User: The target is a putative bacterial multidrug export ATP-binding/permease protein, possibly just one domain of it: MFLFDATIRENIAYGKAGATDGDIERAARMANIHDFIMELPDGYDTEVGERGVKLSGGQKQRVAIARVFLKDPPVLVFDEATSSLDNESESLIQEAMFRLSENRTTIIIAHRLSTVRHVDTIYVMRSGEIVEEGTHEALLAQDGYYAQLYARGGF

The starting design is a 72-residue minibinder: RPRPIYILAFEEEGESDPNTWARPFRSREEAEEFARGLRRFVRRVRRKDPDLEARVEVRGNKVILHVRRIER

Structure prediction before any mutation:
């Protein structure tokens, strides 16, 4: 997920033509990014992207999640961002992602074990094969490839 | 309802469309290997959610996944 060279408002509004400022704010709140935006001197009118204010990876991801809240798709696919996340950003992103997934089929291509431990079914892929399938607890009990990845501190 | 989550992902910025995922790999061989696993994953998800339609394609060294819900 990436940001256009535009304002934060415009980046969020990309999800829905004709979105009102109220819609954009609501989406930002659901994505846990509204408070951060309001700490910026220019708020939602802050320029971002390559030539604007540089957002962290976690902030970029939450802006992208807000975009998806506005689009409101019946099915979605996520690829988790990997770079520059602290523990606070990780928690905020996970809350937003699980909130987004409550009423829709969600496919997450995950690289963080903290993300996957709260879901009903994890599929573990190795070399083009699905080698394990189950809950976090079941996969740990099997002591296989997933457990080895977990012991190494995640993906 | 079921929220299937799987697999290791490499860092890459993808497309903005939430129904489409795309990722370049270092070679076509790596892309095709990932695509095989992704097709197996999609097959398992579709057994649990038969209204989900999904297509995996390899274009050069890029894997593309497109999903949509079939309306009944």
């Amino acid at each position: 997920m990436f940001l256009f060279d535009a304002t934060i408002r415009e980046n969020i509004a990309y999800g829905k033509a004709g979105a009102t400022d109220g819609d954009i704010e609501r989406a930002a709140r659901m994505a846990n990014i509204h408070d951060f935006i309001m700490e910026l001197p220019d708020g939602y009118d802050t320029e971002v992207g390559e030539r604007g204010v540089k957002l962290s990876g976690g902030q970029k991801q939450r802006v992208a999640i807000a975009r998806v809240f506005l689009k409101d798709p019946p099915v979605l696919v996520f690829d988790e961002a990997t770079s520059s996340l602290d523990n606070e950003s990780e928690s905020l992103i996970q809350e937003a992602m699980f909130r987004l997934s409550e009423n829709r089929t969600t496919i997450i291509i995950a690289h963080r074990l903290s993300t996957v431990r709260h879901v009903d079914t994890i599929y573990v892929m190795r070399s083009g094969e699905i080698v394990e399938e189950g809950t976090h607890e079941a996969l740990l009990a099997q002591d296989g490839y997933y457990a080895q990845l977990y012991a190494r501190g995640g993906f | 309802r079921p929220r299937p989550i799987y697999i290791l992902a490499f860092e890459e910025e993808g497309e903005s469309d939430p129904n489409t995922w795309a990722r370049p790999f270092r070679s076509r061989e790596e892309a095709e290997e990932f695509a095989r696993g992704l097709r197996r994953f999609v097959r398992r998800v579709r057994r649990k959610d038969p209204d989900l339609e999904a297509r995996v394609e390899v274009r050069g060294n890029k894997v593309i996944l497109h999903v949509r819900r079939i309306e009944r």

Where does it sit?

Model: The binder's first strand pairs with target strands at I108 and Y123, its helix lies along Y123 to E133, and other residues meet V75 to D79. All structures and binding effects here are computed estimates that only experiments could confirm.

User: The first trial is F10T. The binder's F10, on the first strand, has no steady target contact. What happens?

Model: It comes out far ahead in the prediction and is carried forward. T10 makes backbone hydrogen bonds with the target's A110 and H111, and the binder's L8 gains contact with I109. Threonine favors strands, and replacing the bulky ring probably lets the pairing extend.

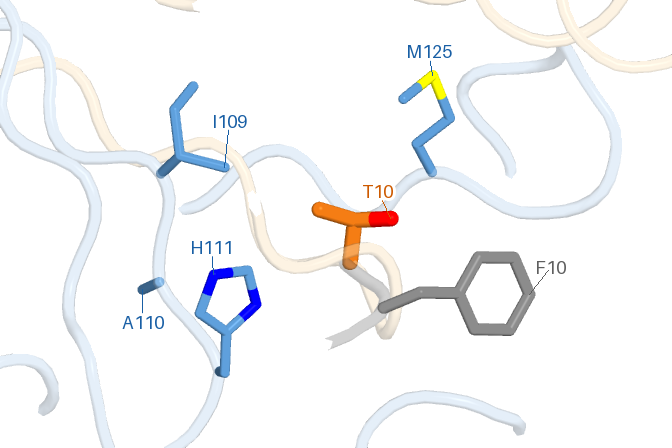
F10T near target I109, A110, H111 and M125, with the old side chain gray, the new one orange and target residues blue. These views use one predicted model apiece and draw its polar contacts as dashes; the text follows the consensus of the predictions, so the two can differ.

User: What about R40Q+F41L in the binder's helix? R40 rests against the target's E129, and F41 against I107 and Y123.

Model: The prediction puts this far behind the best design so far, so it is dropped. Q40 hydrogen-bonds to the target's G128, E129 and I130, and L41 keeps both partners, but the binder shifts and loses contacts near its N-terminus. Losing the charge or the ring could be responsible.

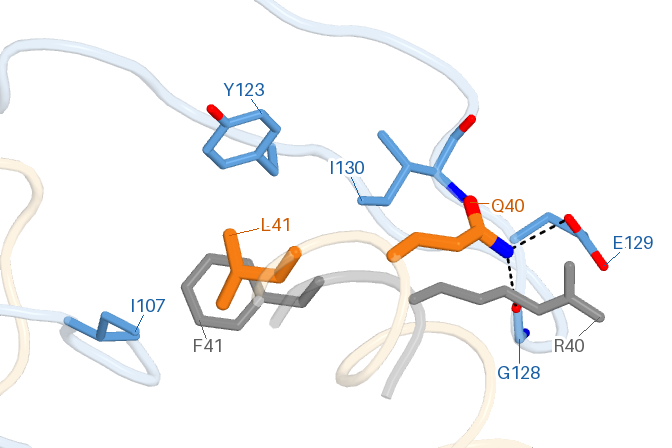
R40Q+F41L beside target I107, Y123 and G128 to I130.

User: How does R3Y fare? R3, in the binder's opening loop, touches the target's N103 and R104.

Model: It comes out ahead in the prediction and is kept. Y3 holds both contacts and adds the target's E102. A neutral ring may suit this surface better than a positive charge beside R104.

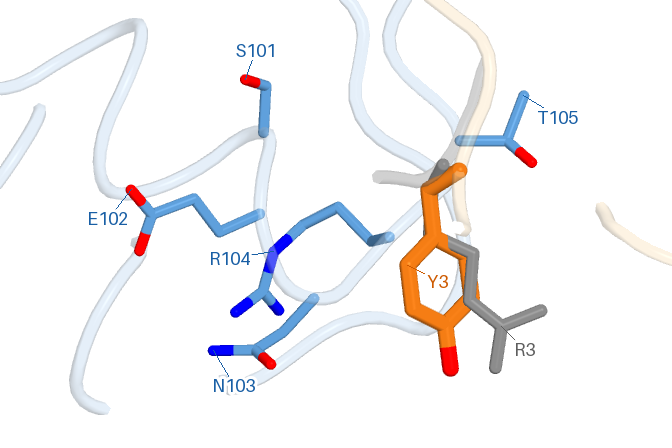
R3Y beside target S101 to T105.

User: And R1T+I7A? The binder's R1 hydrogen-bonds to the target's S101. I7, on the first strand, contacts I108, V116, V119 and I122, and pairs with the Y123 backbone.

Model: This comes out ahead in the prediction and becomes the best design so far. T1 has no steady contact. A7 still touches V116 and V119 and keeps the Y123 pairing, while both it and I5 gain backbone bonds to the target's T121. A smaller side chain may let the strands draw closer, though neither mutation is tested alone.

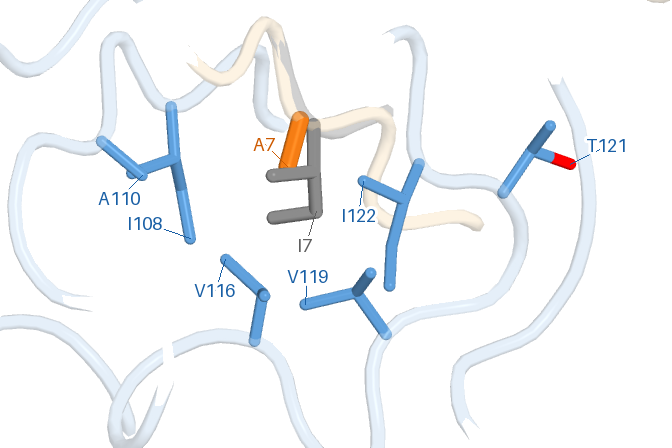
I7A among target I108, A110, V116, V119, T121 and I122.

User: What does I5L+F41A do? The binder's I5, on the first strand, nestles among the target's F98, S101, I108 and V119. F41 covers I107, Y123 and I130.

Model: The pair lands far behind in the prediction and is discarded. L5 keeps those contacts and adds T106, whereas A41 reaches only I130. Uncovering that hydrophobic patch is a plausible cause, but leucine's different shape may also contribute.

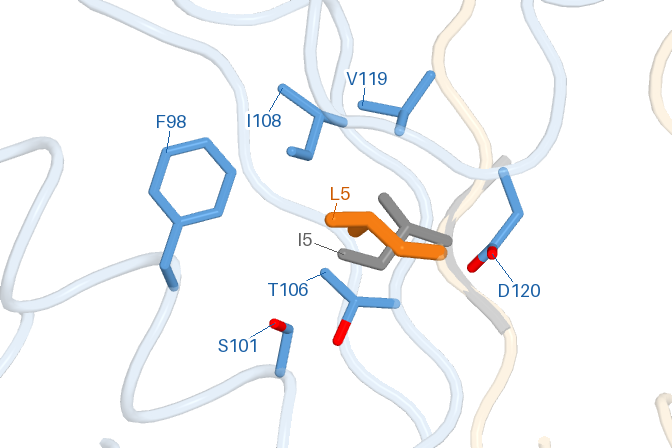
I5L among target F98, S101, T106, I108, V119 and D120.

User: Next is F34Q. F34, in the binder's helix, leans on the target's M125.

Model: The prediction is about level, so F34 stays. Q34 makes no steady contact, suggesting that the ring's contact with M125 contributes little.

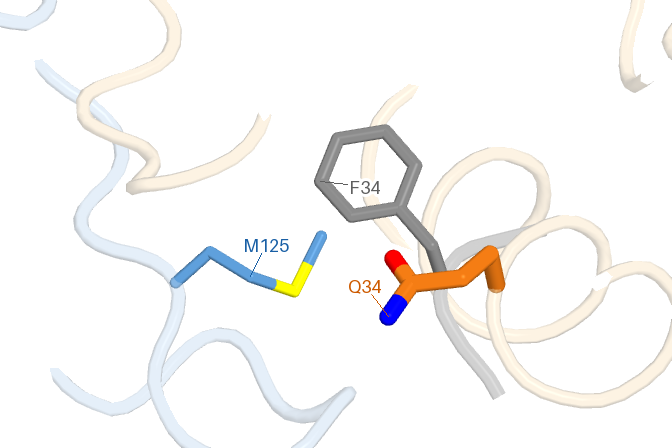
F34Q near target M125.

User: How about A9V+D17E? The binder's A9 pairs with the backbone of the target's Y123 and M125 and touches F155. D17, on the second strand, has no steady contact.

Model: They come out about even in the prediction and are not kept. V9 retains its contacts and adds the target's L113, V116 and V124, while E17 only grazes M1, F2 and V77. There seems to be room for valine, with no evident benefit in this pair.

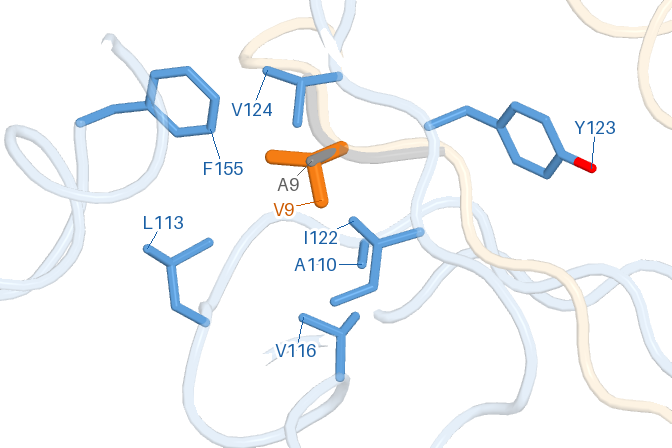
A9V among target A110, L113, V116, I122 to V124 and F155.

User: What of I5H? I5 sits against the target's F98, S101, I108 and V119, with backbone bonds to D120 and T121.

Model: It falls behind in the prediction, so isoleucine remains. H5 keeps the pairing and hydrogen-bonds to the target's backbone at S101 and R104, but loses F98 and I108. Polar bonds apparently do not make up for that hydrophobic packing.

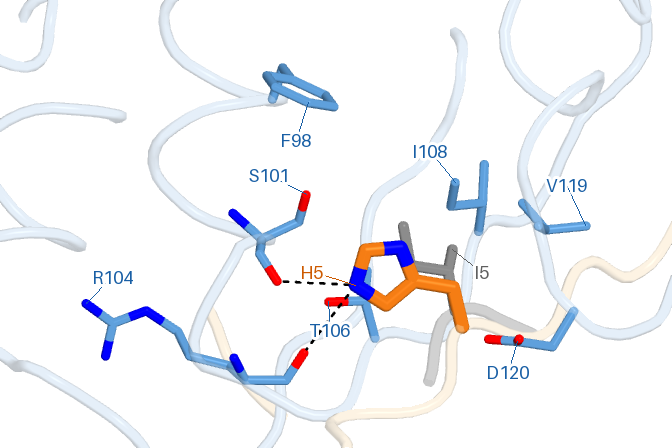
I5H among target F98, S101, R104, T106, I108, V119 and D120.

User: And L8E? The binder's L8 pairs with the backbone of the target's I108 and A110, and its side chain meets I109, Y123 and M125.

Model: This comes out far behind in the prediction and is dropped. The binder shifts, E8 touches only the target's F2, and Y3 loses its contacts. Burying a charge among hydrophobic residues is costly, which likely disrupts the pairing.

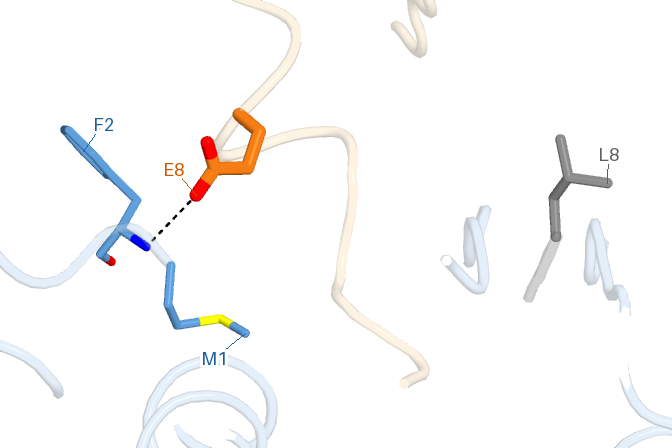
L8E near target M1 and F2, with the old binder laid onto the new pose.

User: What happens with I5K+Y6T? I5 occupies the pocket by the target's F98 and I108. Its neighbor Y6 touches T105 and Y123 and pairs with T106 and I108.

Model: The prediction leaves this far behind, and neither mutation is kept. The backbone bonds survive, but K5 loses F98 and I108, and T6 loses T105. Lysine probably suits the pocket poorly, as histidine seems to, though the missing tyrosine may share the blame.

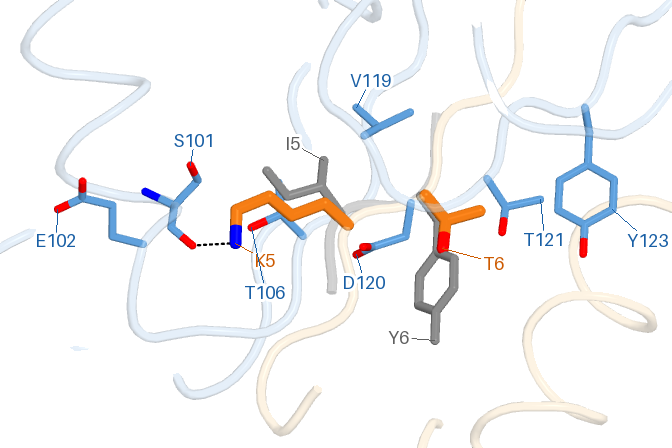
I5K+Y6T beside target S101, E102, T106, V119 to T121 and Y123.

User: How does E33N do? E33, in the binder's helix, touches the target's S127.

Model: Little changes in the prediction, and E33 stays. N33 just brushes the target's S127 and G128, so the charge seems dispensable here.

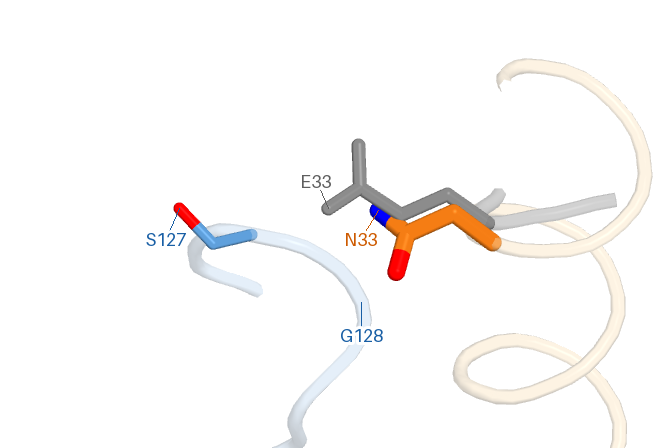
E33N near target S127 and G128.

User: And A7G+P18G? The binder's A7 touches the target's V116 and V119. P18, in a loop, rests on V68 and K71 and pairs with V77.

Model: The pair comes out about level in the prediction and is not adopted. Both glycines lose the side-chain contacts but keep their backbone bonds, to the target's T121 and Y123 for G7 and V77 for G18. The backbone may matter most at these positions.

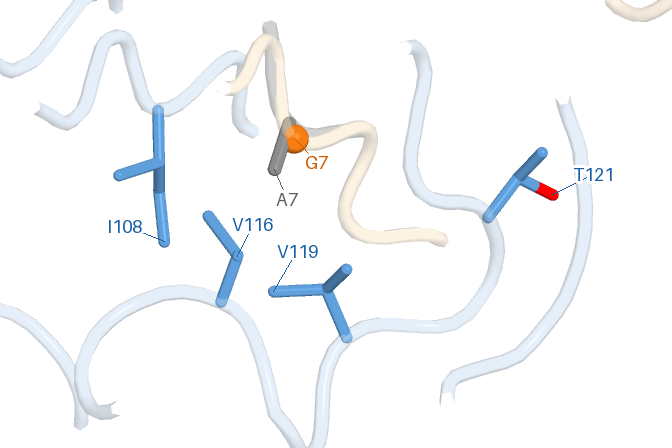
A7G near target I108, V116, V119 and T121.

User: What about E11Y? E11, in the loop after the binder's first strand, touches the target's F155.

Model: It comes out behind in the prediction and is dropped. Y11 still touches F155, while the binder's A7 loses V116. These contacts do not clearly explain the setback.

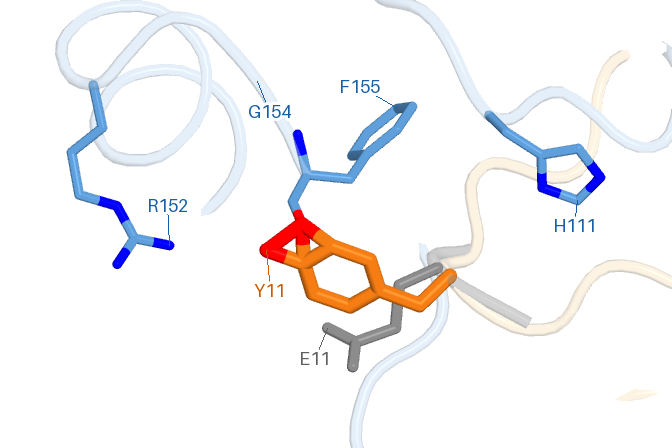
E11Y near target H111, R152, G154 and F155.

User: What does G37S do? G37, in the binder's helix, makes a backbone bond with the target's G128.

Model: The two are about even in the prediction, so glycine stays. S37 hydrogen-bonds to the G128 backbone and touches M125, while the binder's E33 loses S127. A small side chain appears to fit without helping.

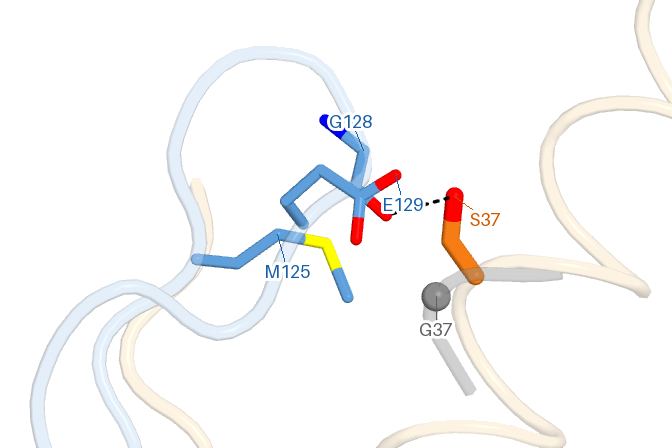
G37S beside target M125, G128 and E129.

User: How about E13L+R69L? The binder's loop residue E13 touches the target's A81 and H111 and hydrogen-bonds to S83. R69, on the fifth strand, hydrogen-bonds to T105.

Model: Together they fall behind in the prediction and are discarded. L13 spreads across the target's D79 to T82 and I109 to H111, and L69 touches P74, but both hydrogen bonds disappear. These partly polar surroundings may prefer polar partners, though either mutation could be the cause.

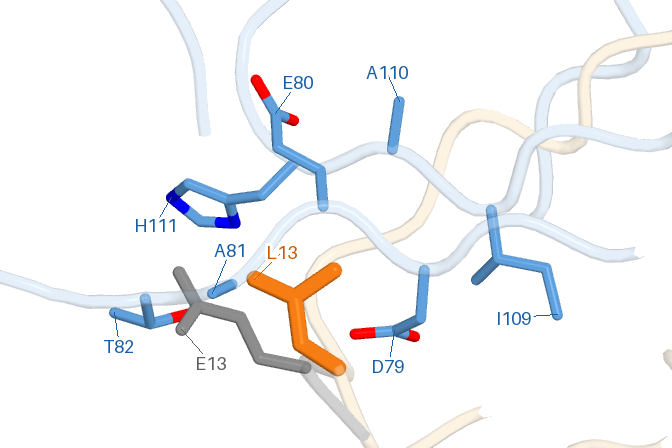
E13L beside target D79 to T82 and I109 to H111.

User: And L8Y? L8 lies against the target's I109, Y123 and M125, with backbone bonds to I108 and A110.

Model: It comes out far behind in the prediction, so leucine stays. Y8 keeps the pairing and touches I109 and M125 but loses Y123, and the binder's E33 and F34 lose their contacts. The ring may be too bulky, nudging the helix away. With L8E, this suggests that both size and hydrophobicity matter.

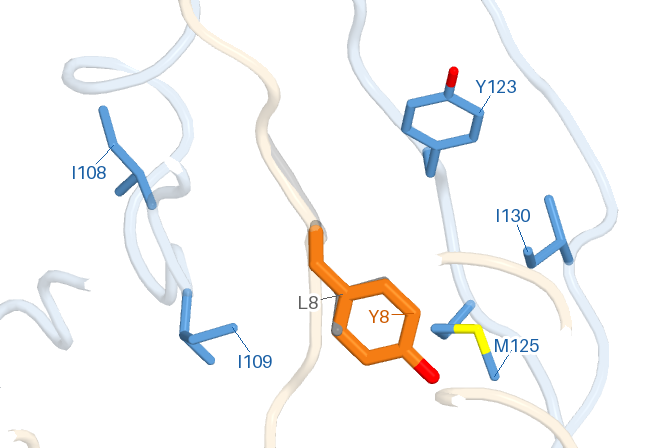
L8Y among target I108, I109, Y123, M125 and I130.

User: Which design is best overall?

Model: The one carrying R1T+R3Y+I7A+F10T, which comes out far ahead of the start in the prediction, with a confidently modelled interface: TPYPIYALATEEEGESDPNTWARPFRSREEAEEFARGLRRFVRRVRRKDPDLEARVEVRGNKVILHVRRIER

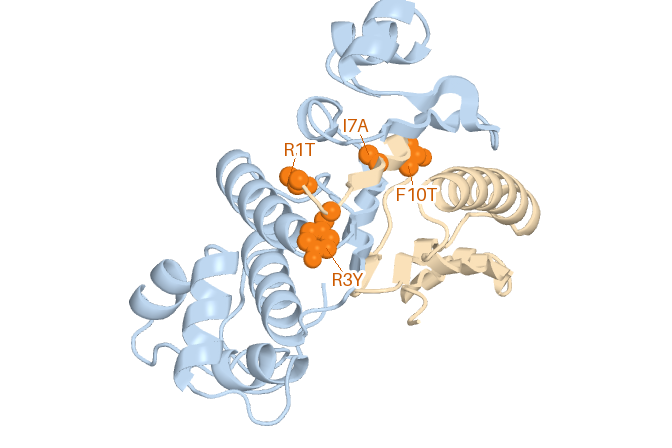
The final complex, with the target pale blue, the binder pale orange and side chains that differ from the start as orange spheres.

User: What does this target want from a binder?

Model: The predictions favor a strand, binder positions 4 to 10, that pairs with the target's T106 to H111 on one side and D120 to M125 on the other. They favor isoleucine at 5 against F98 and I108, leucine at 8 against I109, Y123 and M125, threonine over phenylalanine at 10, and tyrosine over arginine at 3. A small residue at 7 and phenylalanine at 41 also look favorable, though that evidence comes from paired mutations. Binder positions 33, 34 and 37 tolerate the changes tried.

The predictions argue against polar or charged residues at 5, a charge or large ring at 8, tyrosine at 11, and replacing both E13 and R69 with leucine. Extra contacts alone do not reliably improve predicted binding.